Target, DUF6855 domain-containing protein from unclassified Phycicoccus: MGAGTKDDPWTLRTPPGSGDYTMYRDDDTDPPQLVCQVGSTRLTYDARVIDDLHAWLREQGDWVPLGSADEQKPAKDGTVEAWARSEGNPLGGWYGLRKGYRGRVGMYLPPLLEELGLAEVEHQPRNNRMRAI
Starting design, a nanobody, with both chains numbered sequentially from the first residue shown: QVQLQESGGGLVQAGGSLRLSCAASGNLSSLNVMGWYRQAPGKEREFVASINTVGKTKYADSVKGRFTISRDNAKNTVYLQMNSLKPEDTAVYYCAVRELPGGSIGNLRFYWGQGTQVTVSS

Backbone model:
């Protein structure tokens, strides 16, 4: 259940359960960021993504597919990943914090929302979905 | 504020069973996770199990298959059924609750119970 700080981060697994990673909220930045550590790779997100994704999932009212994390291909419409890249989301598509950096929101945010008790997430080898609580 | 009250600890022989309960009183947000931690003498507190409001559970490897977490949402009460107890399960067991009032990560609250002693004799 970690506190979500640098010294006590959230310890998470990808939706299929195949990879481990950590996340913490960094309040020393403005705006606050989520710092995601996947092996040697560091990803950052605007921390508001937690609240924005949860609100959007509540508007859907049903299970939403997570989508592919393939950064070289367009995200399939109706997926969490497509929303995260969409100009229509609250940040205009840049939860990876800069233009052209996609951030793989559909891979790394769902397990955090599940850990926080905000969402249900499926854990199949592929084609996972999530829904707001 | 949320207050936590554990019960159900005690002394039991190895191979026995105990059931812990923890009732959360006060205004607990509907967006919460309830769980249990334990701390043996001279060791750090460690995660045991957690359960969210829709019944999704998580267990430490050391208790998987022996312990079962459950909850009653109407009573805001979490339970830990502990079967096949071993001397190494001896610890103070703490109820833990994490909530997100208003659904916002900025409002995150974390609560601990006072703990209940579980002693498993060989």

The structures and binding effects described here are all computed predictions; none has been measured.

## Design 1: Lys56Tyr

The first change is Lys56Tyr, in the CDR2 loop, and it brings a predicted gain. Lys56 only grazes the target's Glu114 and His123. Tyr56 lies against Glu114 and forms a hydrogen bond with it, while the binder's Lys58 picks up a hydrogen bond to the backbone of the target's Thr11. A likely reason is that tyrosine offers both a broad ring and a polar hydroxyl, so it can make fuller use of this spot. Tyr56 is carried forward in the working design.

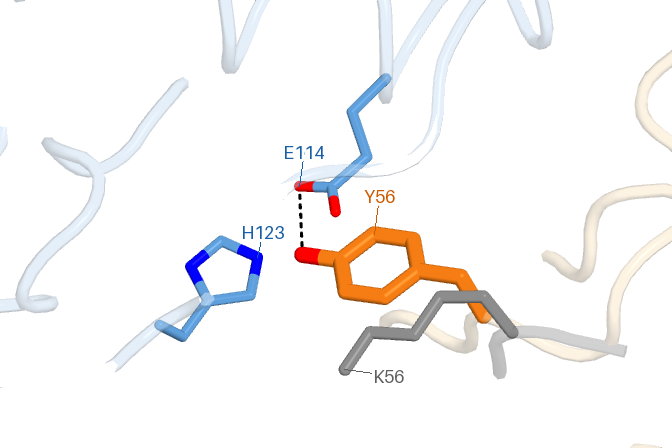
Close-up of Lys56Tyr, with the old side chain in gray, the new one in orange and the target's Glu114 and His123 in blue. Each close-up shows one of several predicted models, with close polar atoms joined by dashes; the text counts only contacts that most of the models share.

## Design 2: Val33Tyr

Next comes Val33Tyr in CDR1, a large predicted loss. In the working design, Val33 packs against the target's Met1. Tyr33 leaves Met1 and rests on Glu115, Leu116 and Gly117 instead. Elsewhere, the binder's Leu108 gains packing on Trp10, but Lys58 loses its hydrogen bond to the Thr11 backbone and Ile105 loses its packing on Leu116. Tyrosine is probably too large for a place that valine fills neatly, and its new contacts do not make up for those it disturbs. The working design keeps Val33.

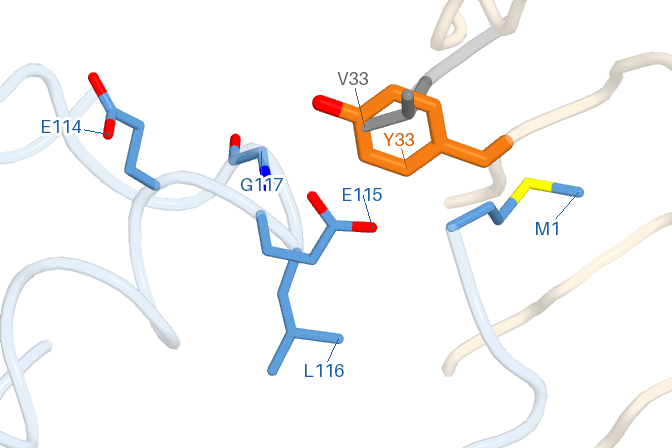
Close-up of Val33Tyr, with the target's Met1, Glu114, Glu115, Leu116 and Gly117.

## Design 3: Tyr56Thr

This design returns to CDR2 with Tyr56Thr, and there is essentially no predicted change. That is surprising from the contacts alone: Tyr56 packs on the target's Glu114 and hydrogen-bonds to it, whereas the much smaller Thr56 makes only slight contact there. The contacts do not explain why so little is lost. They do warn against crediting the whole gain of the first design to the tyrosine's visible interactions. Tyr56 stays.

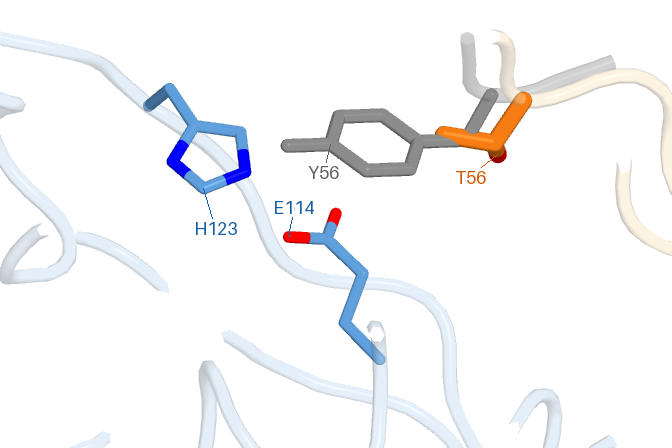
Close-up of Tyr56Thr, with the target's Glu114 and His123.

## Design 4: Val54Ile

Val54Ile adds a single carbon to a CDR2 side chain, and the result is a predicted loss. Both the old valine and the new isoleucine pack on the target's Glu120 and Ile133, so the list of contacts shows no difference. One possible reading is that the space is already well filled and has little room for a larger side chain. The working design goes on with Val54.

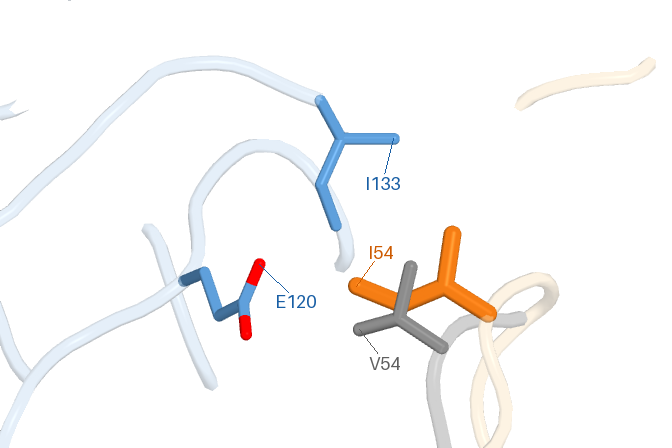
Close-up of Val54Ile, with the target's Glu120 and Ile133.

## Design 5: Leu31Tyr

In CDR1, the change is Leu31Tyr, which gives a predicted gain. Leu31 packs on Ile133, near the end of the target chain. Tyr31 gives up that contact and packs on the target's His54 and Leu118. The larger aromatic side chain probably suits this mixed pair, since a ring can sit comfortably against both histidine and leucine. Tyr31 joins the working design.

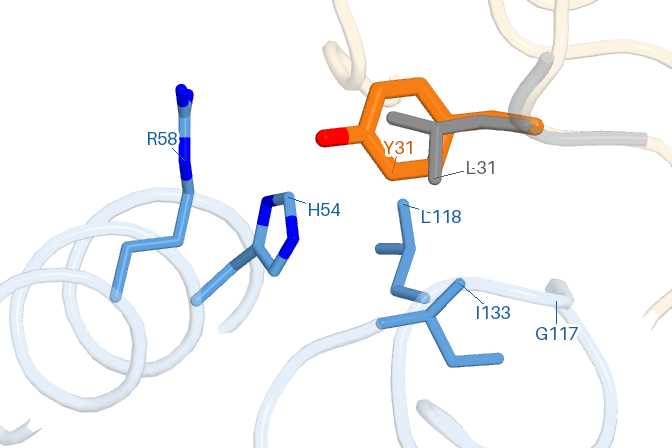
Close-up of Leu31Tyr, with the target's His54, Arg58, Gly117, Leu118 and Ile133.

## Design 6: Tyr56Lys + Phe110Tyr

Two changes arrive together, Tyr56Lys in CDR2 and Phe110Tyr in CDR3, and the pair gives a predicted loss. Lys56 no longer has the packing or the hydrogen bond that Tyr56 makes with the target's Glu114. Tyr110 exchanges Phe110's packing on Met1 for packing on Gly2 and Ala3, with hydrogen bonds to their backbones. Around them, Ser50 and Ala96 lose contact with Met1, and Lys58 loses its bond to the Thr11 backbone. The new hydrogen bonds evidently do not offset the rest, though the pair cannot show which change does the harm. Neither is kept.

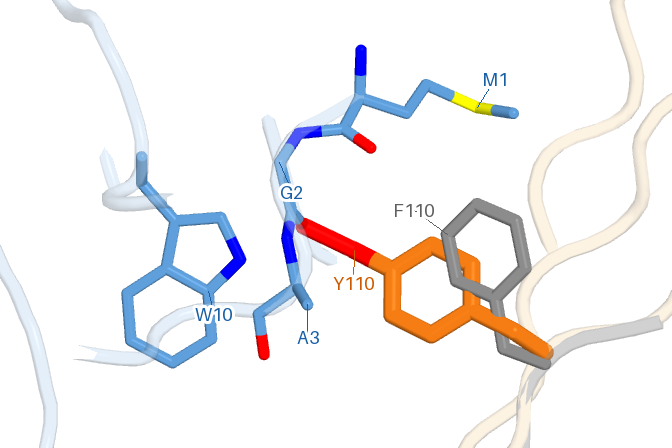
Close-up of Phe110Tyr, with the target's Met1, Gly2, Ala3 and Trp10.

## Design 7: Gly35Leu

Gly35Leu puts a bulky side chain where CDR1 has none, and it causes a predicted loss. Gly35 touches the target's Met1 only lightly, and Leu35 has no steady contact with the target at all. The wider effect is on its neighbors: Val33, Tyr37 and Ser50 all lose their packing on Met1. The added bulk probably disturbs the surface that holds this methionine. Gly35 remains in the working design.

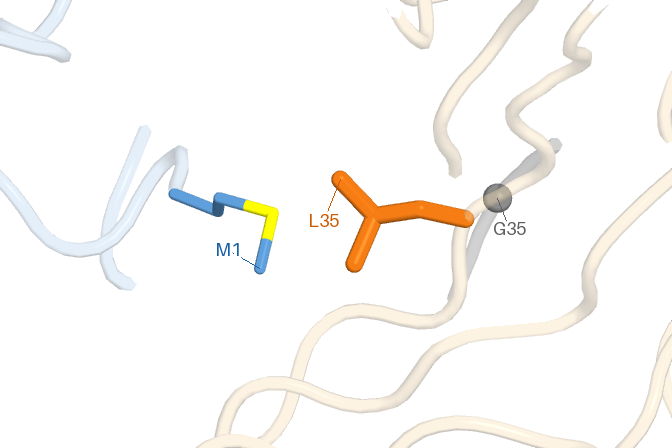
Close-up of Gly35Leu, with the target's Met1.

## Design 8: Leu100Ile + Ser104Leu + Gly106Asp

Three CDR3 changes are made at once, Leu100Ile, Ser104Leu and Gly106Asp, for a predicted gain. Ile100 keeps Leu100's packing on the target's Leu116 and Leu118. Leu104 gives up Ser104's hydrogen bond to Asp51 and makes only slight contact with it. Asp106 forms a salt bridge with Arg25, which Gly106 merely grazes. Nearby, Ile105 gains packing on Asp51, and Phe110 on Gly2 and Ala3, while Ala96 loses Met1. The pairing of opposite charges at Arg25 is a plausible contributor, but the three changes are not separated. All three enter the working design.

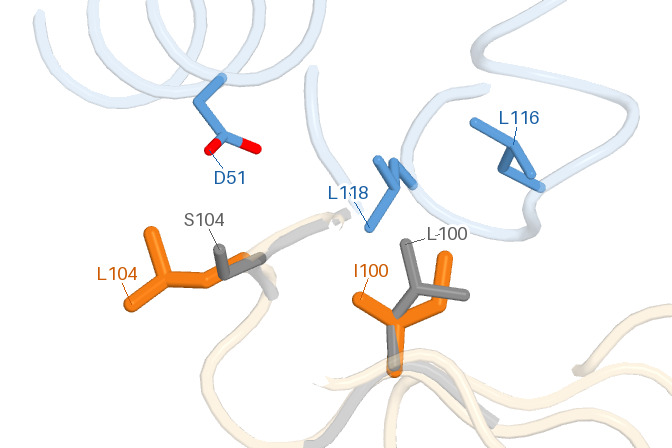
Close-up of Leu100Ile and Ser104Leu, with the target's Asp51, Leu116 and Leu118.

## Design 9: Gly35Thr + Val97Phe + Asp106Glu

Here Gly35Thr in CDR1 is combined with Val97Phe and Asp106Glu in CDR3, and the predicted loss is large. Thr35 and Phe97 have no steady contact with the target, where Gly35 and Val97 at least brush Met1. Glu106 carries the same charge as Asp106 but only grazes Arg25, so the salt bridge is gone. Val33 and Ser50 also lose their packing on Met1, and Lys58 its bond to the Thr11 backbone. The longer acid may fit less well opposite Arg25, but the blame cannot be divided among the three. The working design is unchanged.

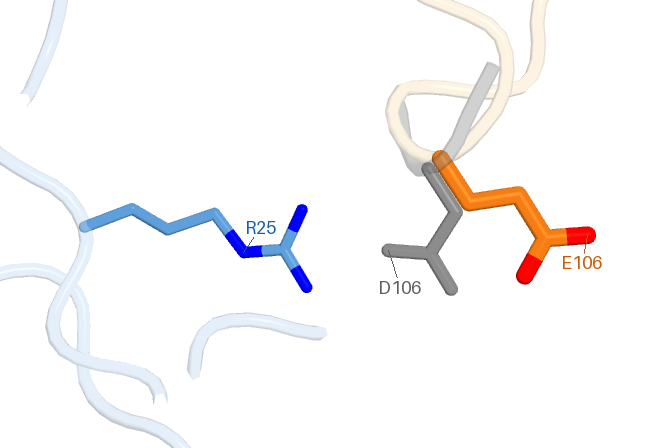
Close-up of Asp106Glu, with the target's Arg25.

## Design 10: Val54Leu

Position 54 in CDR2 is tested again, this time with Val54Leu, and the predicted loss is large. Leu54 still packs on the target's Glu120 and Ile133, exactly the pair that Val54 touches. As with isoleucine, the contacts alone do not account for the result. A tight space that tolerates valine better than anything larger would fit both outcomes. Val54 is retained.

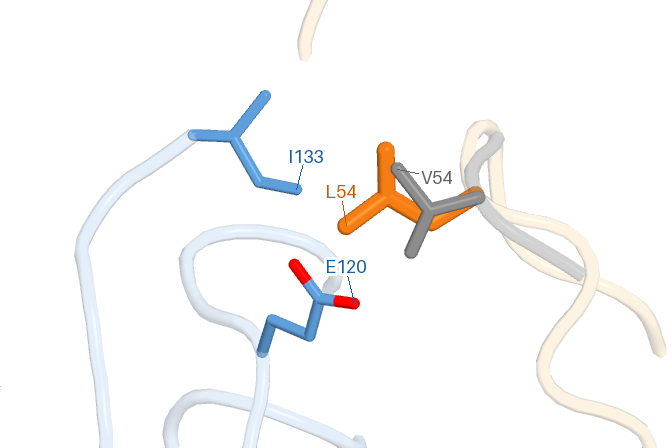
Close-up of Val54Leu, with the target's Glu120 and Ile133.

## Design 11: Tyr56Met + Ile100Glu

This design joins Tyr56Met in CDR2 to Ile100Glu in CDR3, with a large predicted loss. Beforehand, Tyr56 packs on the target's Glu114 and Ile100 on its Leu116 and Leu118. The model does not place the new complex reliably, so there are no trustworthy new contacts to compare. Putting a charged glutamate against two leucines is a likely problem, although the methionine's share remains unknown. Both changes are dropped.

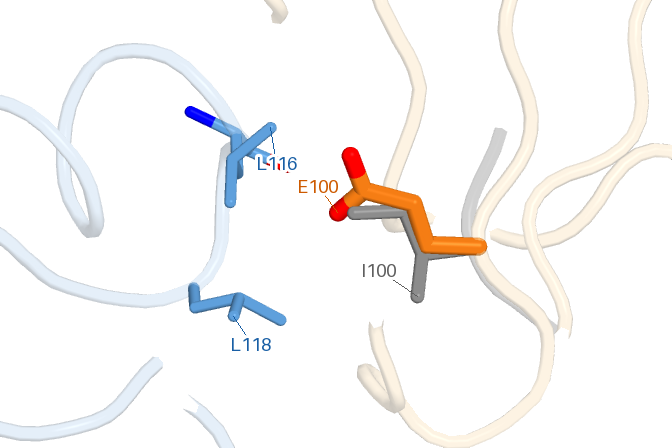
Close-up of Ile100Glu, with the target's Leu116 and Leu118.

## Design 12: Ser50Pro + Arg98Met + Gly103Arg

Three changes come together, Ser50Pro in CDR2 with Arg98Met and Gly103Arg in CDR3, and again the predicted loss is large. In the working design, Ser50 packs on the target's Met1, and Gly103 lightly touches Asp51, His54 and Leu118. Arg98 does much more: it packs on Met1, Glu115 and Leu116, forms a salt bridge with Glu115, and hydrogen-bonds to the backbones of Gly2 and Glu115. The binding pose of the variant is uncertain, so its contacts cannot be read. Methionine has no charge with which to replace the salt bridge, a probable part of the loss, but the other two changes may also matter. None is adopted.

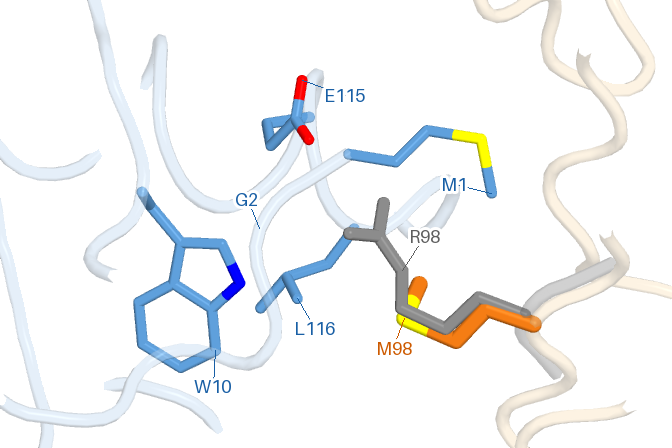
Close-up of Arg98Met, with the variant laid onto the earlier design's pose, and the target's Met1, Gly2, Trp10, Glu115 and Leu116.

## Design 13: Asn52Thr + Leu108Met

Asn52Thr in CDR2 and Leu108Met in CDR3 are tried as a pair, and they produce a predicted gain. Asn52 lightly touches the target's Glu114, Gly117, Ala119 and Ile133; Thr52 keeps only the slight contacts with Glu114 and Gly117. Leu108 grazes Trp10 and Leu116, whereas Met108 packs properly on Ala3 and Trp10. Phe110 loses its packing on Gly2. Methionine's long, nonpolar side chain probably suits Trp10, yet the pair leaves each change's share open. Both become part of the working design.

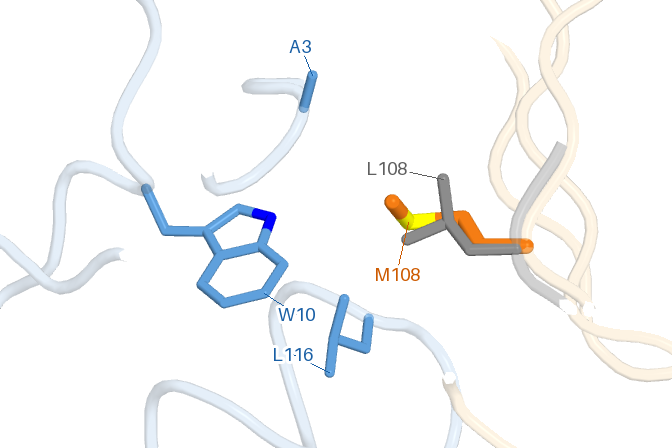
Close-up of Leu108Met, with the target's Ala3, Trp10 and Leu116.

## Design 14: Ile100Asn

Ile100Asn is a single change in CDR3, and it leads to a predicted loss. Ile100 packs on the target's Leu116 and Leu118, while Asn100 only skims the same two residues. A polar amide is likely a poor partner for a pair of leucines. The working design holds on to Ile100.

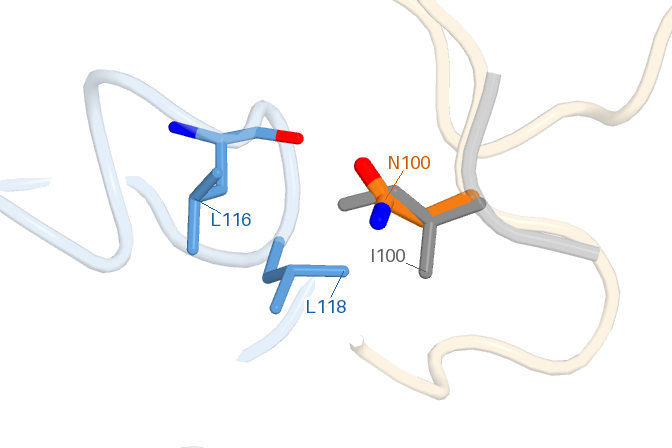
Close-up of Ile100Asn, with the target's Leu116 and Leu118.

## Design 15: Gly35Asn + Tyr56Ile

Gly35Asn in CDR1 and Tyr56Ile in CDR2 together give a predicted loss. Ile56 packs on the target's Glu114, as Tyr56 does, and adds Glu120. Asn35 has no steady contact with the target. At the same time, Val33 and Ser50 lose their packing on Met1, and Lys58 its hydrogen bond to the Thr11 backbone. A side chain at position 35 may again be upsetting the Met1 contacts, although the pair does not prove it. Both changes are set aside.

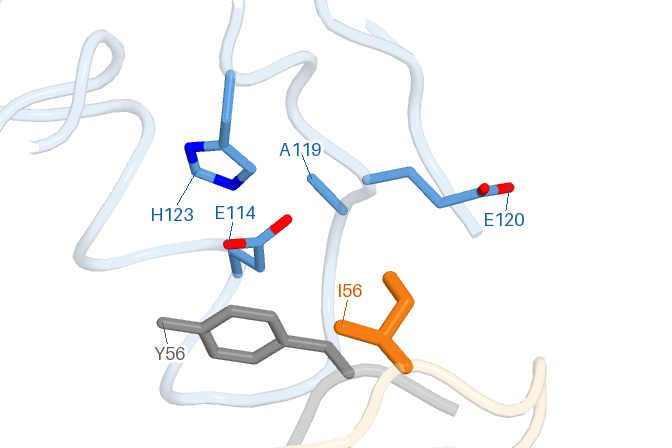
Close-up of Tyr56Ile, with the target's Glu114, Ala119, Glu120 and His123.

## Design 16: Tyr56Phe

Tyr56Phe removes only the hydroxyl group from the CDR2 tyrosine, and the prediction hardly moves. Phe56 packs on the target's Glu114 just as Tyr56 does. Since the working design no longer shows a hydrogen bond from Tyr56 to Glu114, the hydroxyl probably contributes little here. With no advantage to either, Tyr56 stays.

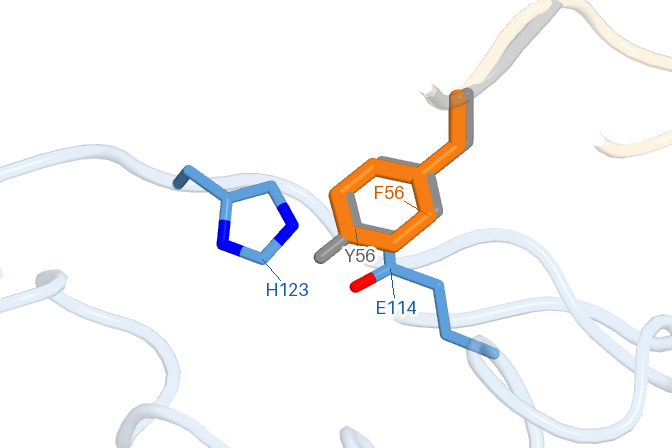
Close-up of Tyr56Phe, with the target's Glu114 and His123.

## Design 17: Val33Leu + Tyr56Phe

Val33Leu in CDR1 is now paired with Tyr56Phe in CDR2, and the outcome is a predicted loss. Leu33 still packs on the target's Met1, and Phe56 on Glu114. The differences lie at Arg98, which gains a hydrogen bond to the Leu116 backbone but loses both its packing on Met1 and its bond to the Gly2 backbone. Because Tyr56Phe alone changes almost nothing, suspicion falls on Val33Leu, whose extra size may push on its surroundings. The working design stands as it was.

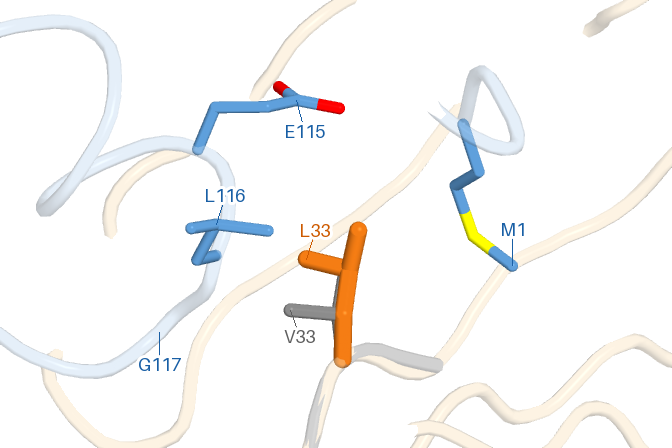
Close-up of Val33Leu, with the target's Met1, Glu115, Leu116 and Gly117.

## Design 18: Val33Leu + Ala96Trp

Val33Leu appears once more, now with Ala96Trp in CDR3, and the predicted loss is large. This time Leu33 leaves the target's Met1 and only grazes Glu115. Trp96 does pack on Met1, which Ala96 touches lightly, but Ser50 and Arg98 both lose their packing there, and Arg98 loses its bond to the Gly2 backbone. The large tryptophan probably crowds out other Met1 partners, though its effect is not isolated from that of Leu33. Neither change is taken up.

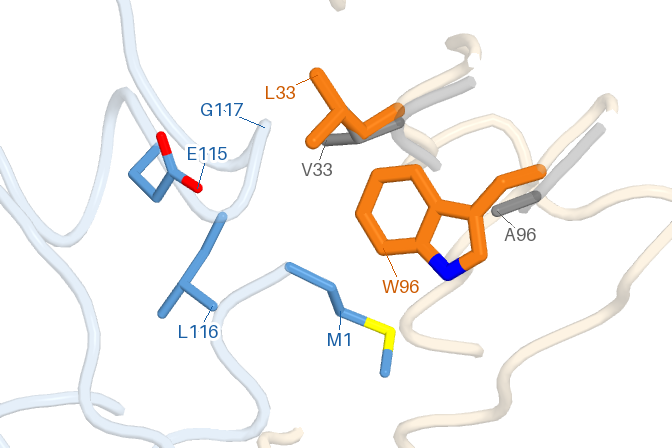
Close-up of Val33Leu and Ala96Trp, with the target's Met1, Glu115, Leu116 and Gly117.

## The overall best

The best design is the one reached with Asn52Thr + Leu108Met, which also carries Tyr56, Tyr31, Ile100, Leu104 and Asp106. Its predicted gain over the starting design is large.

Final design: QVQLQESGGGLVQAGGSLRLSCAASGNLSSYNVMGWYRQAPGKEREFVASITTVGYTKYADSVKGRFTISRDNAKNTVYLQMNSLKPEDTAVYYCAVREIPGGLIDNMRFYWGQGTQVTVSS

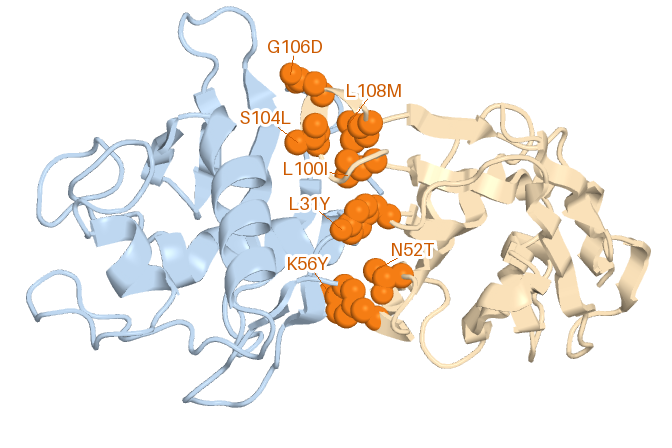
The whole final complex, with the target in pale blue, the binder in pale orange, and the side chains that differ from the start as orange spheres.

## What this target wants from a binder

The predictions favor a binder that surrounds the target's Met1 with small, well-fitted residues. Val33 packs there, and both tyrosine and leucine at position 33 accompany losses, the leucine always alongside another change. Gly35 is best left without a side chain: leucine fails alone, and threonine and asparagine fail in combinations.

Against the target's Leu116 and Leu118, position 100 needs a nonpolar side chain. Isoleucine serves well, asparagine is worse, and glutamate accompanies a large loss in a pair. At position 54, valine is preferred to isoleucine or leucine. Position 31 favors tyrosine over leucine, facing His54 and Leu118.

Charge matters too. Arg98 and Lys58 both form salt bridges with the target's Glu115, and replacing Arg98 is part of a heavy loss. Asp106 answers Arg25, and its swap for glutamate is likewise part of a failed combination. Met108 on Ala3 and Trp10 looks useful, but its benefit is not separated from that of Thr52.

Position 56 is more forgiving. Tyrosine improves on the original lysine, yet threonine and phenylalanine do about as well as tyrosine. The features to avoid are extra bulk near Met1 or at position 54, and polar or charged groups facing the two leucines.